Biochemist: The target is bacterial PyrI, the regulatory subunit of aspartate carbamoyltransferase: MINVSKLKKGIIIDHIEAGHGFEIYKELHLNDIDDVVVLLKNIPSKKMKQKDLIKIETDMQIDMTVLGLIDPNVTINFVKNGELCKKISLTLPTVVNGIMTCKNPRCITQYEDVKEIKFYLVNEEKKQYRCEYCDAYTTFIEET

The starting binder is a nanobody: EVQLVESGGGLVQAGGSLRLSCVASGIGANLNNMAWYRQPPGNERDWVATIAYRYISYADSVKGRFTVSRDNAKNTLYLQMNSLEPEDTATYYCWDFQRDIWGQGTLVTVSS

Co-folded model of the target and the binder:
Amino acid sequence: MINVSKLKKGIIIDHIEAGHGFEIYKELHLNDIDDVVVLLKNIPSKKMKQKDLIKIETDMQIDMTVLGLIDPNVTINFVKNGELCKKISLTLPTVVNGIMTCKNPRCITQYEDVKEIKFYLVNEEKKQYRCEYCDAYTTFIEET
Amino acid sequence: EVQLVESGGGLVQAGGSLRLSCVASGIGANLNNMAWYRQPPGNERDWVATIAYRYISYADSVKGRFTVSRDNAKNTLYLQMNSLEPEDTATYYCWDFQRDIWGQGTLVTVSS
Repeated sequence: MINVSKLKKGIIIDHIEAGHGFEIYKELHLNDIDDVVVLLKNIPSKKMKQKDLIKIETDMQIDMTVLGLIDPNVTINFVKNGELCKKISLTLPTVVNGIMTCKNPRCITQYEDVKEIKFYLVNEEKKQYRCEYCDAYTTFIEET
Repeated sequence: EVQLVESGGGLVQAGGSLRLSCVASGIGANLNNMAWYRQPPGNERDWVATIAYRYISYADSVKGRFTVSRDNAKNTLYLQMNSLEPEDTATYYCWDFQRDIWGQGTLVTVSS
């Protein structure tokens, strides 16, 4: 059992679906911060069998908007003075603007510089969204 | 340092409405990770609502009656309170929960 020290301050992203921790790491740009970041992959979980977990020892604010697209079941724990200060539960967004790109090669957005594209949730279980311009379906994270 | 100042409290009759404001100021001020709490007379602070970036949640006792919003251009967090009940009487506080900074509070009194 790998043992990791408790945070004195910062953010814990818990209950990450196993295998999704690195995607969260990338989308939050955690490689670009100078603070201590710990990614735990495939640790045991009573809730999920296995999970990923990220500990971030930072005073910086991290934009959590994208986390709901990657894994809406995660919990975000804010820690101050070694104690849990606030816990946030996420939900799957019903409308997404400016984060996703359309994957349809015939969509007008492939040929014009469209700054922001709205996507509408059409299947919650598959996390499937519909492009506002061409109605093609896509997901933020590819499933294999 | 960041400072938070609440305003908009006052006396209102049951069934009425109030909008509270929380203005953030100082270097690095923003409203990304905020909550509203309230402290009824003689009681502990109770959670009312949380806004974390685009994620908003409410205590069951206020769902459907209270709405949190923010205006980033004015660095102001709002709590719109509708259908007020005497049990809503409290001092209301805004809280930056990542920085652990509280406002001074604004008193709301709801009369029968």

With residues numbered sequentially along each chain, how does it sit?

Structural biologist: In the binder's CDR1, N30 and N32 hydrogen-bond to target Q61. CDR2 lies along the target loop around T65 and reaches I88 and L90, with binder T50 hydrogen-bonding to target K86. CDR3 covers the target strands bearing F78, K80, C85 and K86. All these structures and binding effects are computed, and would need experiments to confirm them.

Biochemist: Binder Y55 hydrogen-bonds to the backbone of target T65 and G68 and rests against T65 and L90. With Y55→V, which way would binding move?

Structural biologist: Downward, the prediction says. The pose shifts: V55 meets target T65, P93 and V96, and CDR2 forms backbone hydrogen bonds further along the target, while binder T50 loses target K86. Valine probably lacks the reach and hydroxyl to hold the original position.

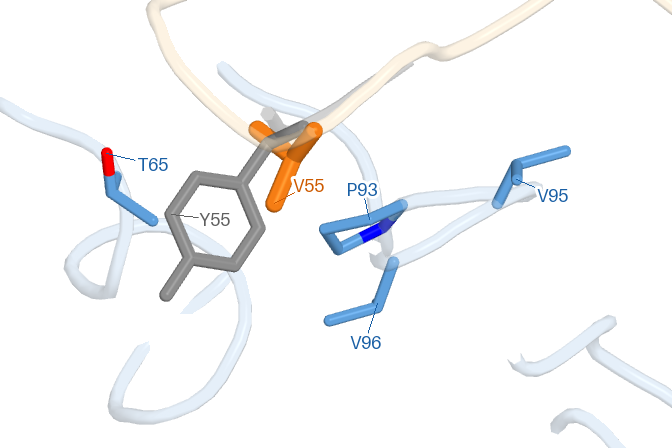
Y55→V near target T65, P93 and V96, with the old side chain in gray superimposed, the new in orange and target residues in blue. Throughout, dashed lines are the polar contacts of just the one model drawn; a bond that most other predictions lack is treated as absent in the text.

Biochemist: Binder N33 touches target F78, and binder Y53 lies against target I62 and D63. Is the starting design improved by N33→S/Y53→W/Y55→N?

Structural biologist: It appears not; predicted binding is far worse, with no reliable placement on the target. Losing the ring at 55 may contribute, but the substitutions can't be separated.

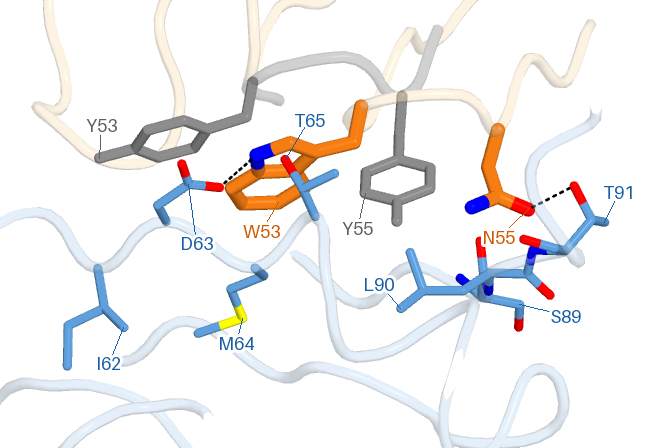
Y55→N and Y53→W near target I62, D63, T65 and L90.

Biochemist: Binder Q98 hydrogen-bonds to the backbone of target M60 and touches Q61 and F78. Is complex formation favoured or disfavoured by Q98→V?

Structural biologist: Strongly disfavoured in the model, which finds no convincing pose. Valine is shorter and has no amide, so the bond to target M60 is probably an important anchor.

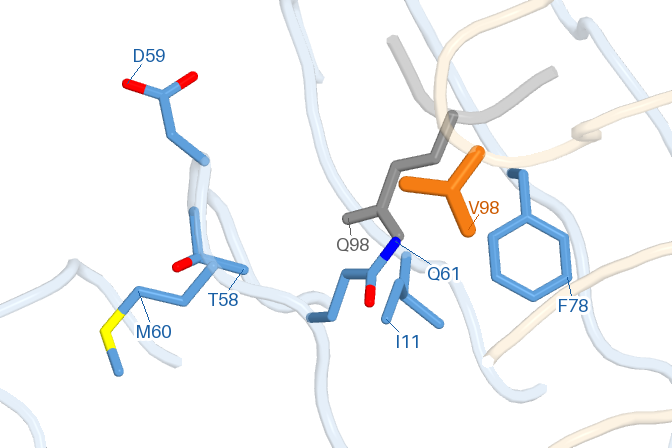
Q98→V near target M60, Q61 and F78.

Biochemist: N32→G/Y53→S/Y55→L replaces a binder residue bonded to target Q61 and the tyrosines flanking target T65. Would it be worth keeping?

Structural biologist: No, predicted binding declines steeply and the arrangement becomes uncertain. Removing an amide and both rings together plausibly leaves too little to hold the target loop.

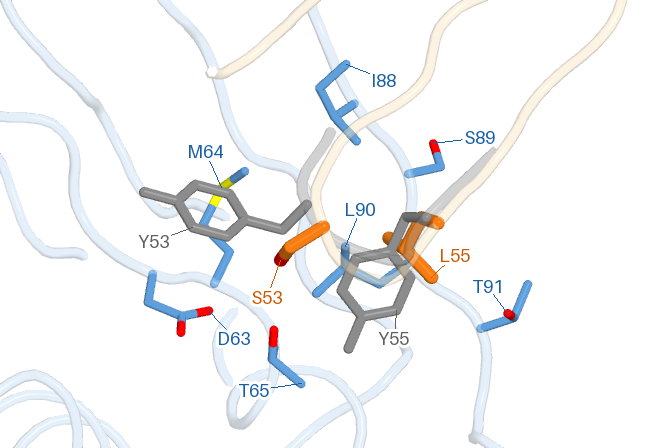
Y55→L and Y53→S, overlaid on the earlier pose near target D63, T65 and L90.

Biochemist: Binder A52 touches target I88, and binder R54 leans on target T65. Would A52→F/R54→D strengthen the grip?

Structural biologist: Yes, it is predicted to. F52 reaches target M64, T65, I76, F78, I88 and L90, whereas D54 only grazes T65. The ring seems to fill a hydrophobic hollow that alanine leaves empty, though the substitutions aren't tested apart. This mutant becomes the template, the design we build on.

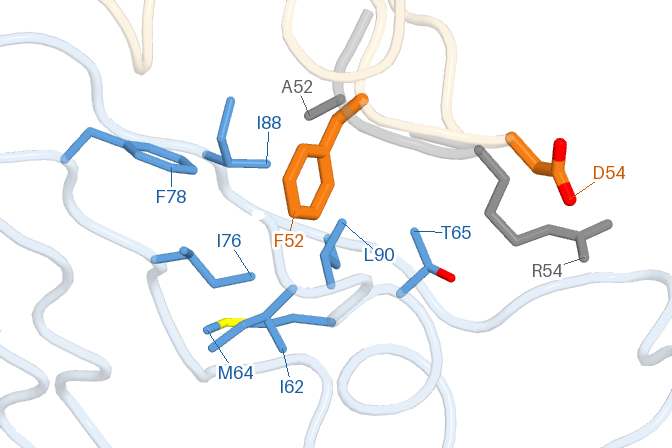
A52→F and R54→D near target M64, T65, I76, F78, I88 and L90.

Biochemist: The backbone of binder R99 hydrogen-bonds to target K80. If the template acquires R99→S, where does binding go?

Structural biologist: Down, most likely. S99 is modelled only brushing target K80. Serine has the same backbone atoms, so the contacts don't fully explain this; arginine may help position CDR3.

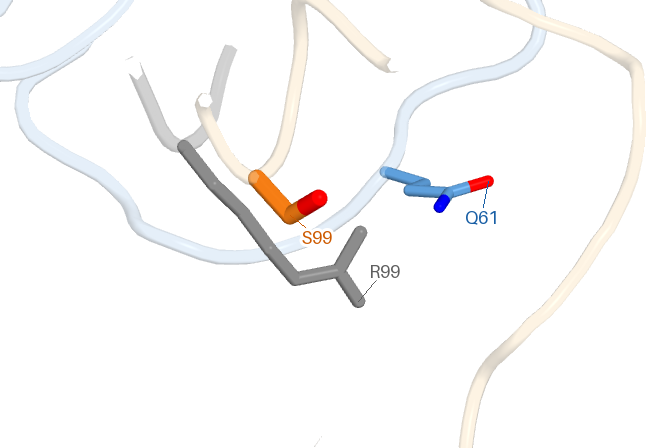
R99→S with target Q61.

Biochemist: Binder F52 occupies that hollow, and binder S57 has no lasting target contact. Is the template improved by F52→A/S57→D?

Structural biologist: It appears not; predicted binding worsens. A52 scarcely reaches target M64 and I88, and D57 makes no stable contact. New hydrogen bonds from binder D54 to target T65 don't compensate. That points to the ring's value, although the added charge could also matter.

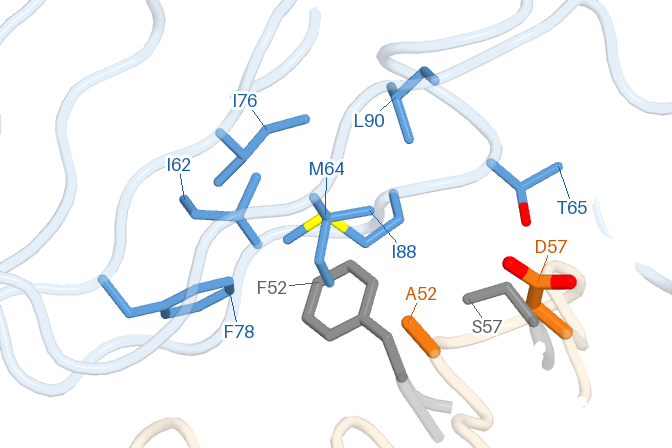
F52→A and S57→D, with target M64, I76, F78, I88 and L90.

Biochemist: Y53→R/D54→Q/R99→Q changes the binder's contacts with target I62 and D63, T65, and K80, respectively. Is complex formation favoured?

Structural biologist: It is heavily disfavoured in the prediction, with no dependable pose. Arginine might seem a partner for target D63, but may replace the ring's flat surface poorly. The other substitutions could share the blame.

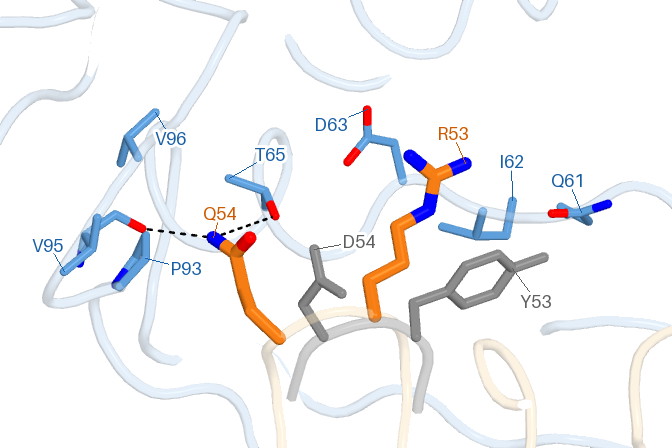
Y53→R and D54→Q near target I62, D63, T65 and P93.

Biochemist: In this template, binder N33 grazes target Q61 and F78, and binder Y55 rests on target L90. Would N33→S/Y55→D be worth adopting?

Structural biologist: No, computed binding falls sharply and the binder finds no clear seat. A short, charged side chain beside target L90 is a plausible cause, though N33→S isn't excluded.

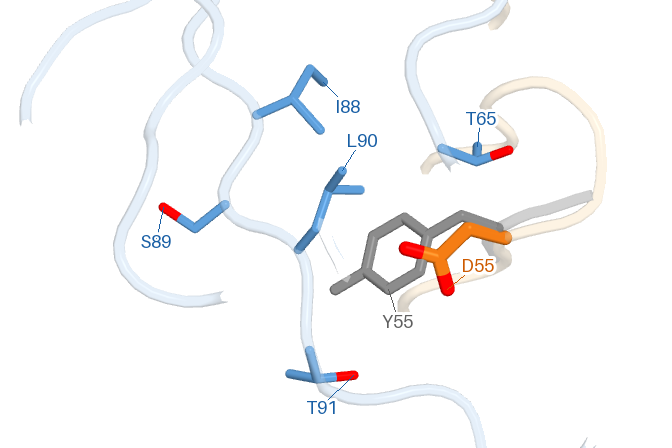
Y55→D, overlaid on the earlier pose near target T65, I88 and L90.

Biochemist: Binder Y53 covers target I62 and D63, while binder R99 and D100 both meet target K80. Would Y53→K/R99→S/D100→F tighten the hold?

Structural biologist: No, the predicted grip is much weaker, and no pose is trustworthy. R99→S is already unfavourable alone; losing the ring at 53 and an acid beside target K80 may add to that.

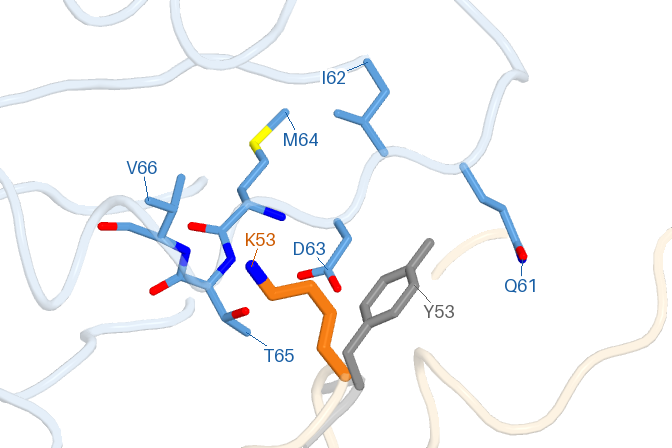
Y53→K, overlaid on the earlier pose near target Q61, I62 and D63.

Biochemist: Binder N30 bonds to target Q61, and binder W95 lies against target C85 and K86. With Y53 still on that loop, which direction would N30→S/Y53→F/W95→R move binding?

Structural biologist: Upward, by the prediction, making this the new template. S30 keeps the bond to target Q61, F53 adds Q61 to its contacts with I62 and D63, and R95 hydrogen-bonds to the backbone of target C85. The hydroxyl at 53 seems dispensable, but no single substitution can claim the gain.

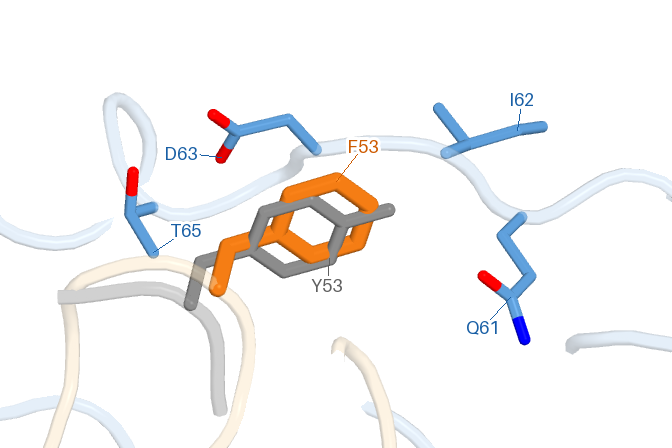
Y53→F near target Q61, I62, D63 and T65.

Biochemist: Binder D54 makes only glancing contact with target T65. Is the template improved by D54→I?

Structural biologist: It appears so in the model, and we carry it forward. I54 nestles against target T65 and P93, binder F53 reaches target M64, and binder Y55 bonds to the backbone of target G68. A branched hydrocarbon probably suits the threonine methyl and proline ring better than a carboxylate does.

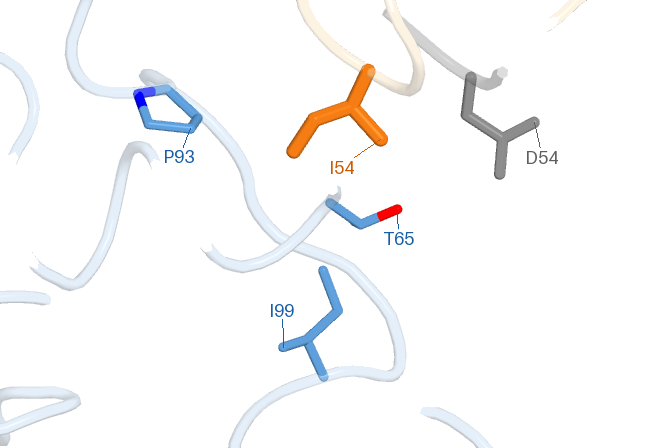
D54→I near target T65, P93 and I99.

Biochemist: Next to I54, binder Y55 now bonds to the backbone of target T65 and G68 and also touches L90 and P93. Is complex formation favoured or disfavoured by I54→L/Y55→F?

Structural biologist: Strongly disfavoured, as computed. Both residues lose target P93, F55 lacks the backbone bonds, and binder N32 lets go of target Q61. The missing hydroxyl is a likely cause, but leucine's different branching may matter too.

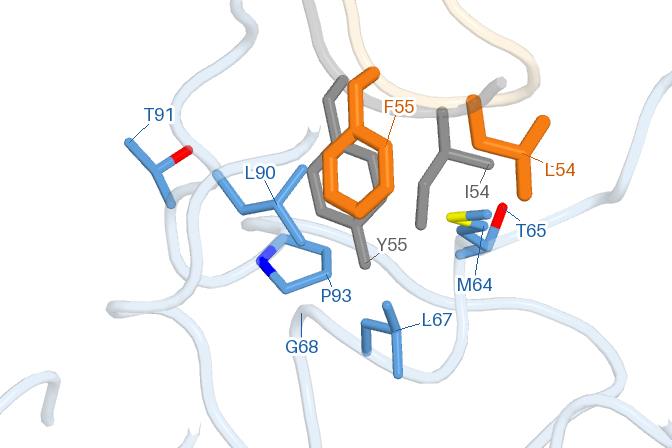
Y55→F and I54→L near target T65, G68, L90 and P93.

Biochemist: Binder S30 and N33 bond to target Q61, N33 also touches F78, and binder R95 bonds to target C85. Would S30→N/N33→M/R95→D be worth keeping?

Structural biologist: No, predicted binding declines. N30 still bonds to target Q61, M33 touches Q61 and F78 without a hydrogen bond, and D95 has no lasting contact. Target K86 exchanges binder T50 for Y37. Aspartate may be too short to reach target C85, though its effect isn't isolated.

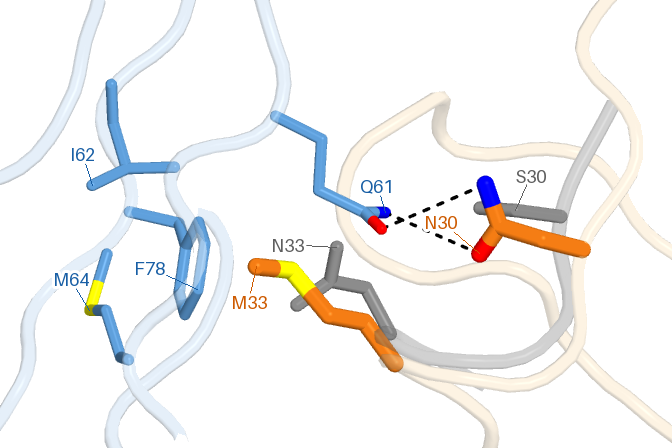
N33→M and S30→N near target Q61 and F78.

Biochemist: Binder F53 spans target Q61 through T65. Would F53→K strengthen the grip?

Structural biologist: No, the modelled grip weakens greatly, leaving no credible pose. This substitution comes alone, suggesting that a positive charge near target D63 cannot replace the ring's broad packing.

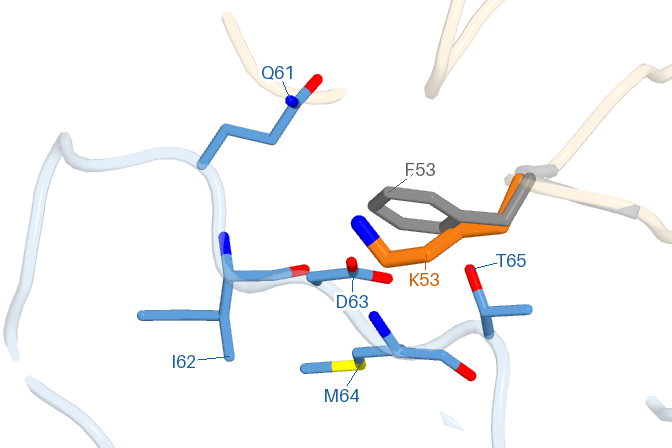
F53→K, overlaid on the earlier pose beside target Q61 through T65.

Biochemist: Binder F97 lies on target F78, K86 and I88, F52 fills the hollow, and Y55 holds the target backbone. Where would binding go with F52→M/Y55→F/F97→S?

Structural biologist: Far downward, most likely. The predicted pose is a different one: M52 meets target I33, F55 meets target L30, I33, I56, M60 and I62, and S97 has no stable partner. Removing two rings and the hydroxyl probably undoes the original fit.

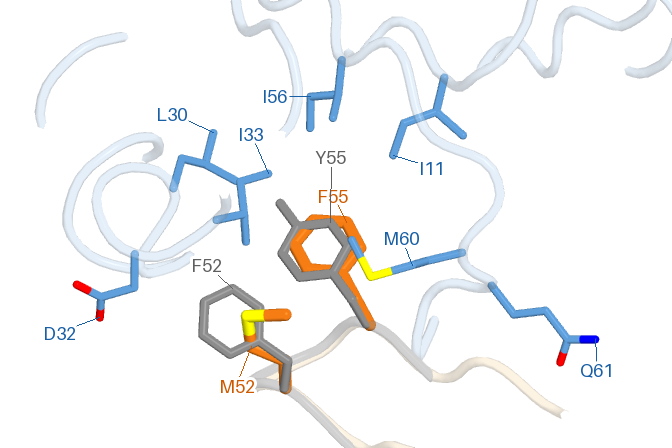
Y55→F and F52→M near target L30, I33, I56 and M60, with the old binder superimposed.

Biochemist: Binder N33 bonds to target Q61 and touches F78. Is the template improved by N33→Q?

Structural biologist: It appears not; predicted binding hardly changes, so N33 stays. Q33 touches both target residues without the hydrogen bond. Binder N32 also loses its bond to Q61, while binder Y37 gains one to target K86, so losses and gains may roughly cancel.

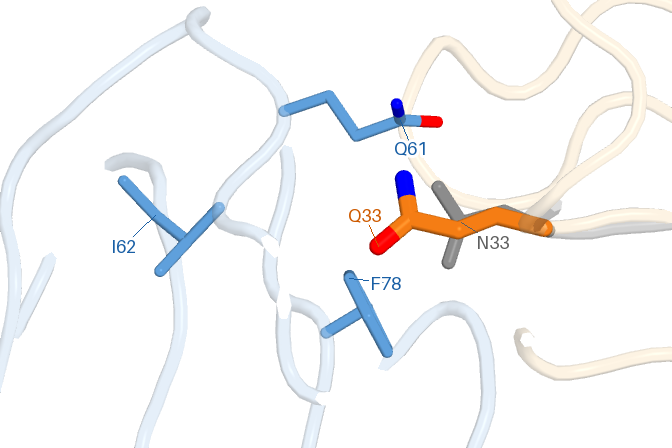
N33→Q near target Q61, I62 and F78.

Biochemist: F53→K/Y55→D replaces the binder's rings on the target's Q61 to T65 stretch and around G68 and L90. Is complex formation favoured or disfavoured?

Structural biologist: Severely disfavoured in the prediction, with no settled placement. F53→K alone is similarly damaging, so this says little about aspartate beyond its failure to rescue the mutant.

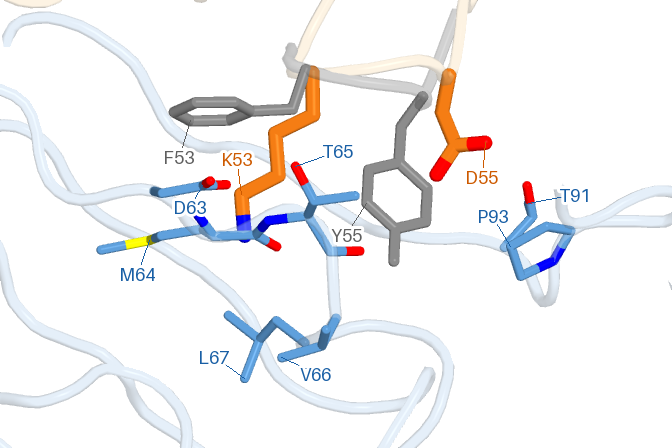
Y55→D and F53→K, overlaid on the earlier pose near target D63, T65 and P93.

Biochemist: Which design comes out best overall?

Structural biologist: The template carrying N30→S/A52→F/Y53→F/R54→I/W95→R, which has a confidently modelled interface and is predicted to bind far better than the start: EVQLVESGGGLVQAGGSLRLSCVASGIGASLNNMAWYRQPPGNERDWVATIFFIYISYADSVKGRFTVSRDNAKNTLYLQMNSLEPEDTATYYCRDFQRDIWGQGTLVTVSS

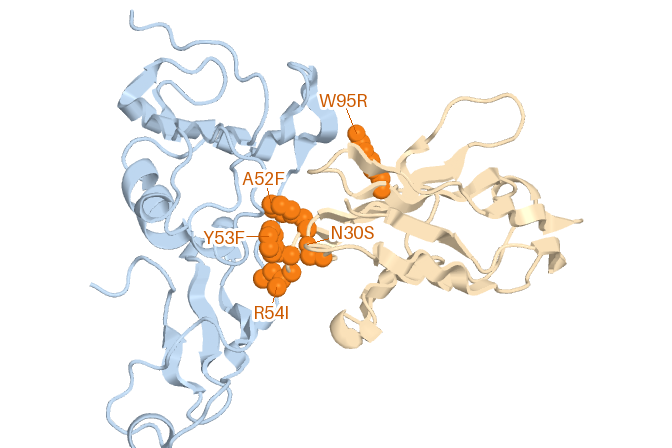
The final complex, with the target pale blue, the binder pale orange and side chains differing from the start as orange spheres.

Biochemist: So what does this target want from a binder?

Structural biologist: The predictions favour a largely aromatic CDR2. That means phenylalanine at binder position 52, in the hollow formed by target M64, I76, F78, I88 and L90; a ring at 53 along target Q61 to T65; isoleucine at 54 against target T65 and P93; and tyrosine at 55, bonding to the target backbone. Every mutant lacking that tyrosine fares worse.

Around this core they favour polar anchors: binder Q98 to target M60, binder R99 by target K80, and small polar CDR1 residues facing target Q61, with some latitude at 33. Binder R95 at target C85 and binder F97 over target F78 and I88 belong to the best design, though neither is tested alone.

The clearest things to avoid are lysine at binder position 53, valine at 55 or 98, and serine at 99. More broadly, the predictions discourage trading the CDR2 rings for small or charged side chains, even with target D63 nearby.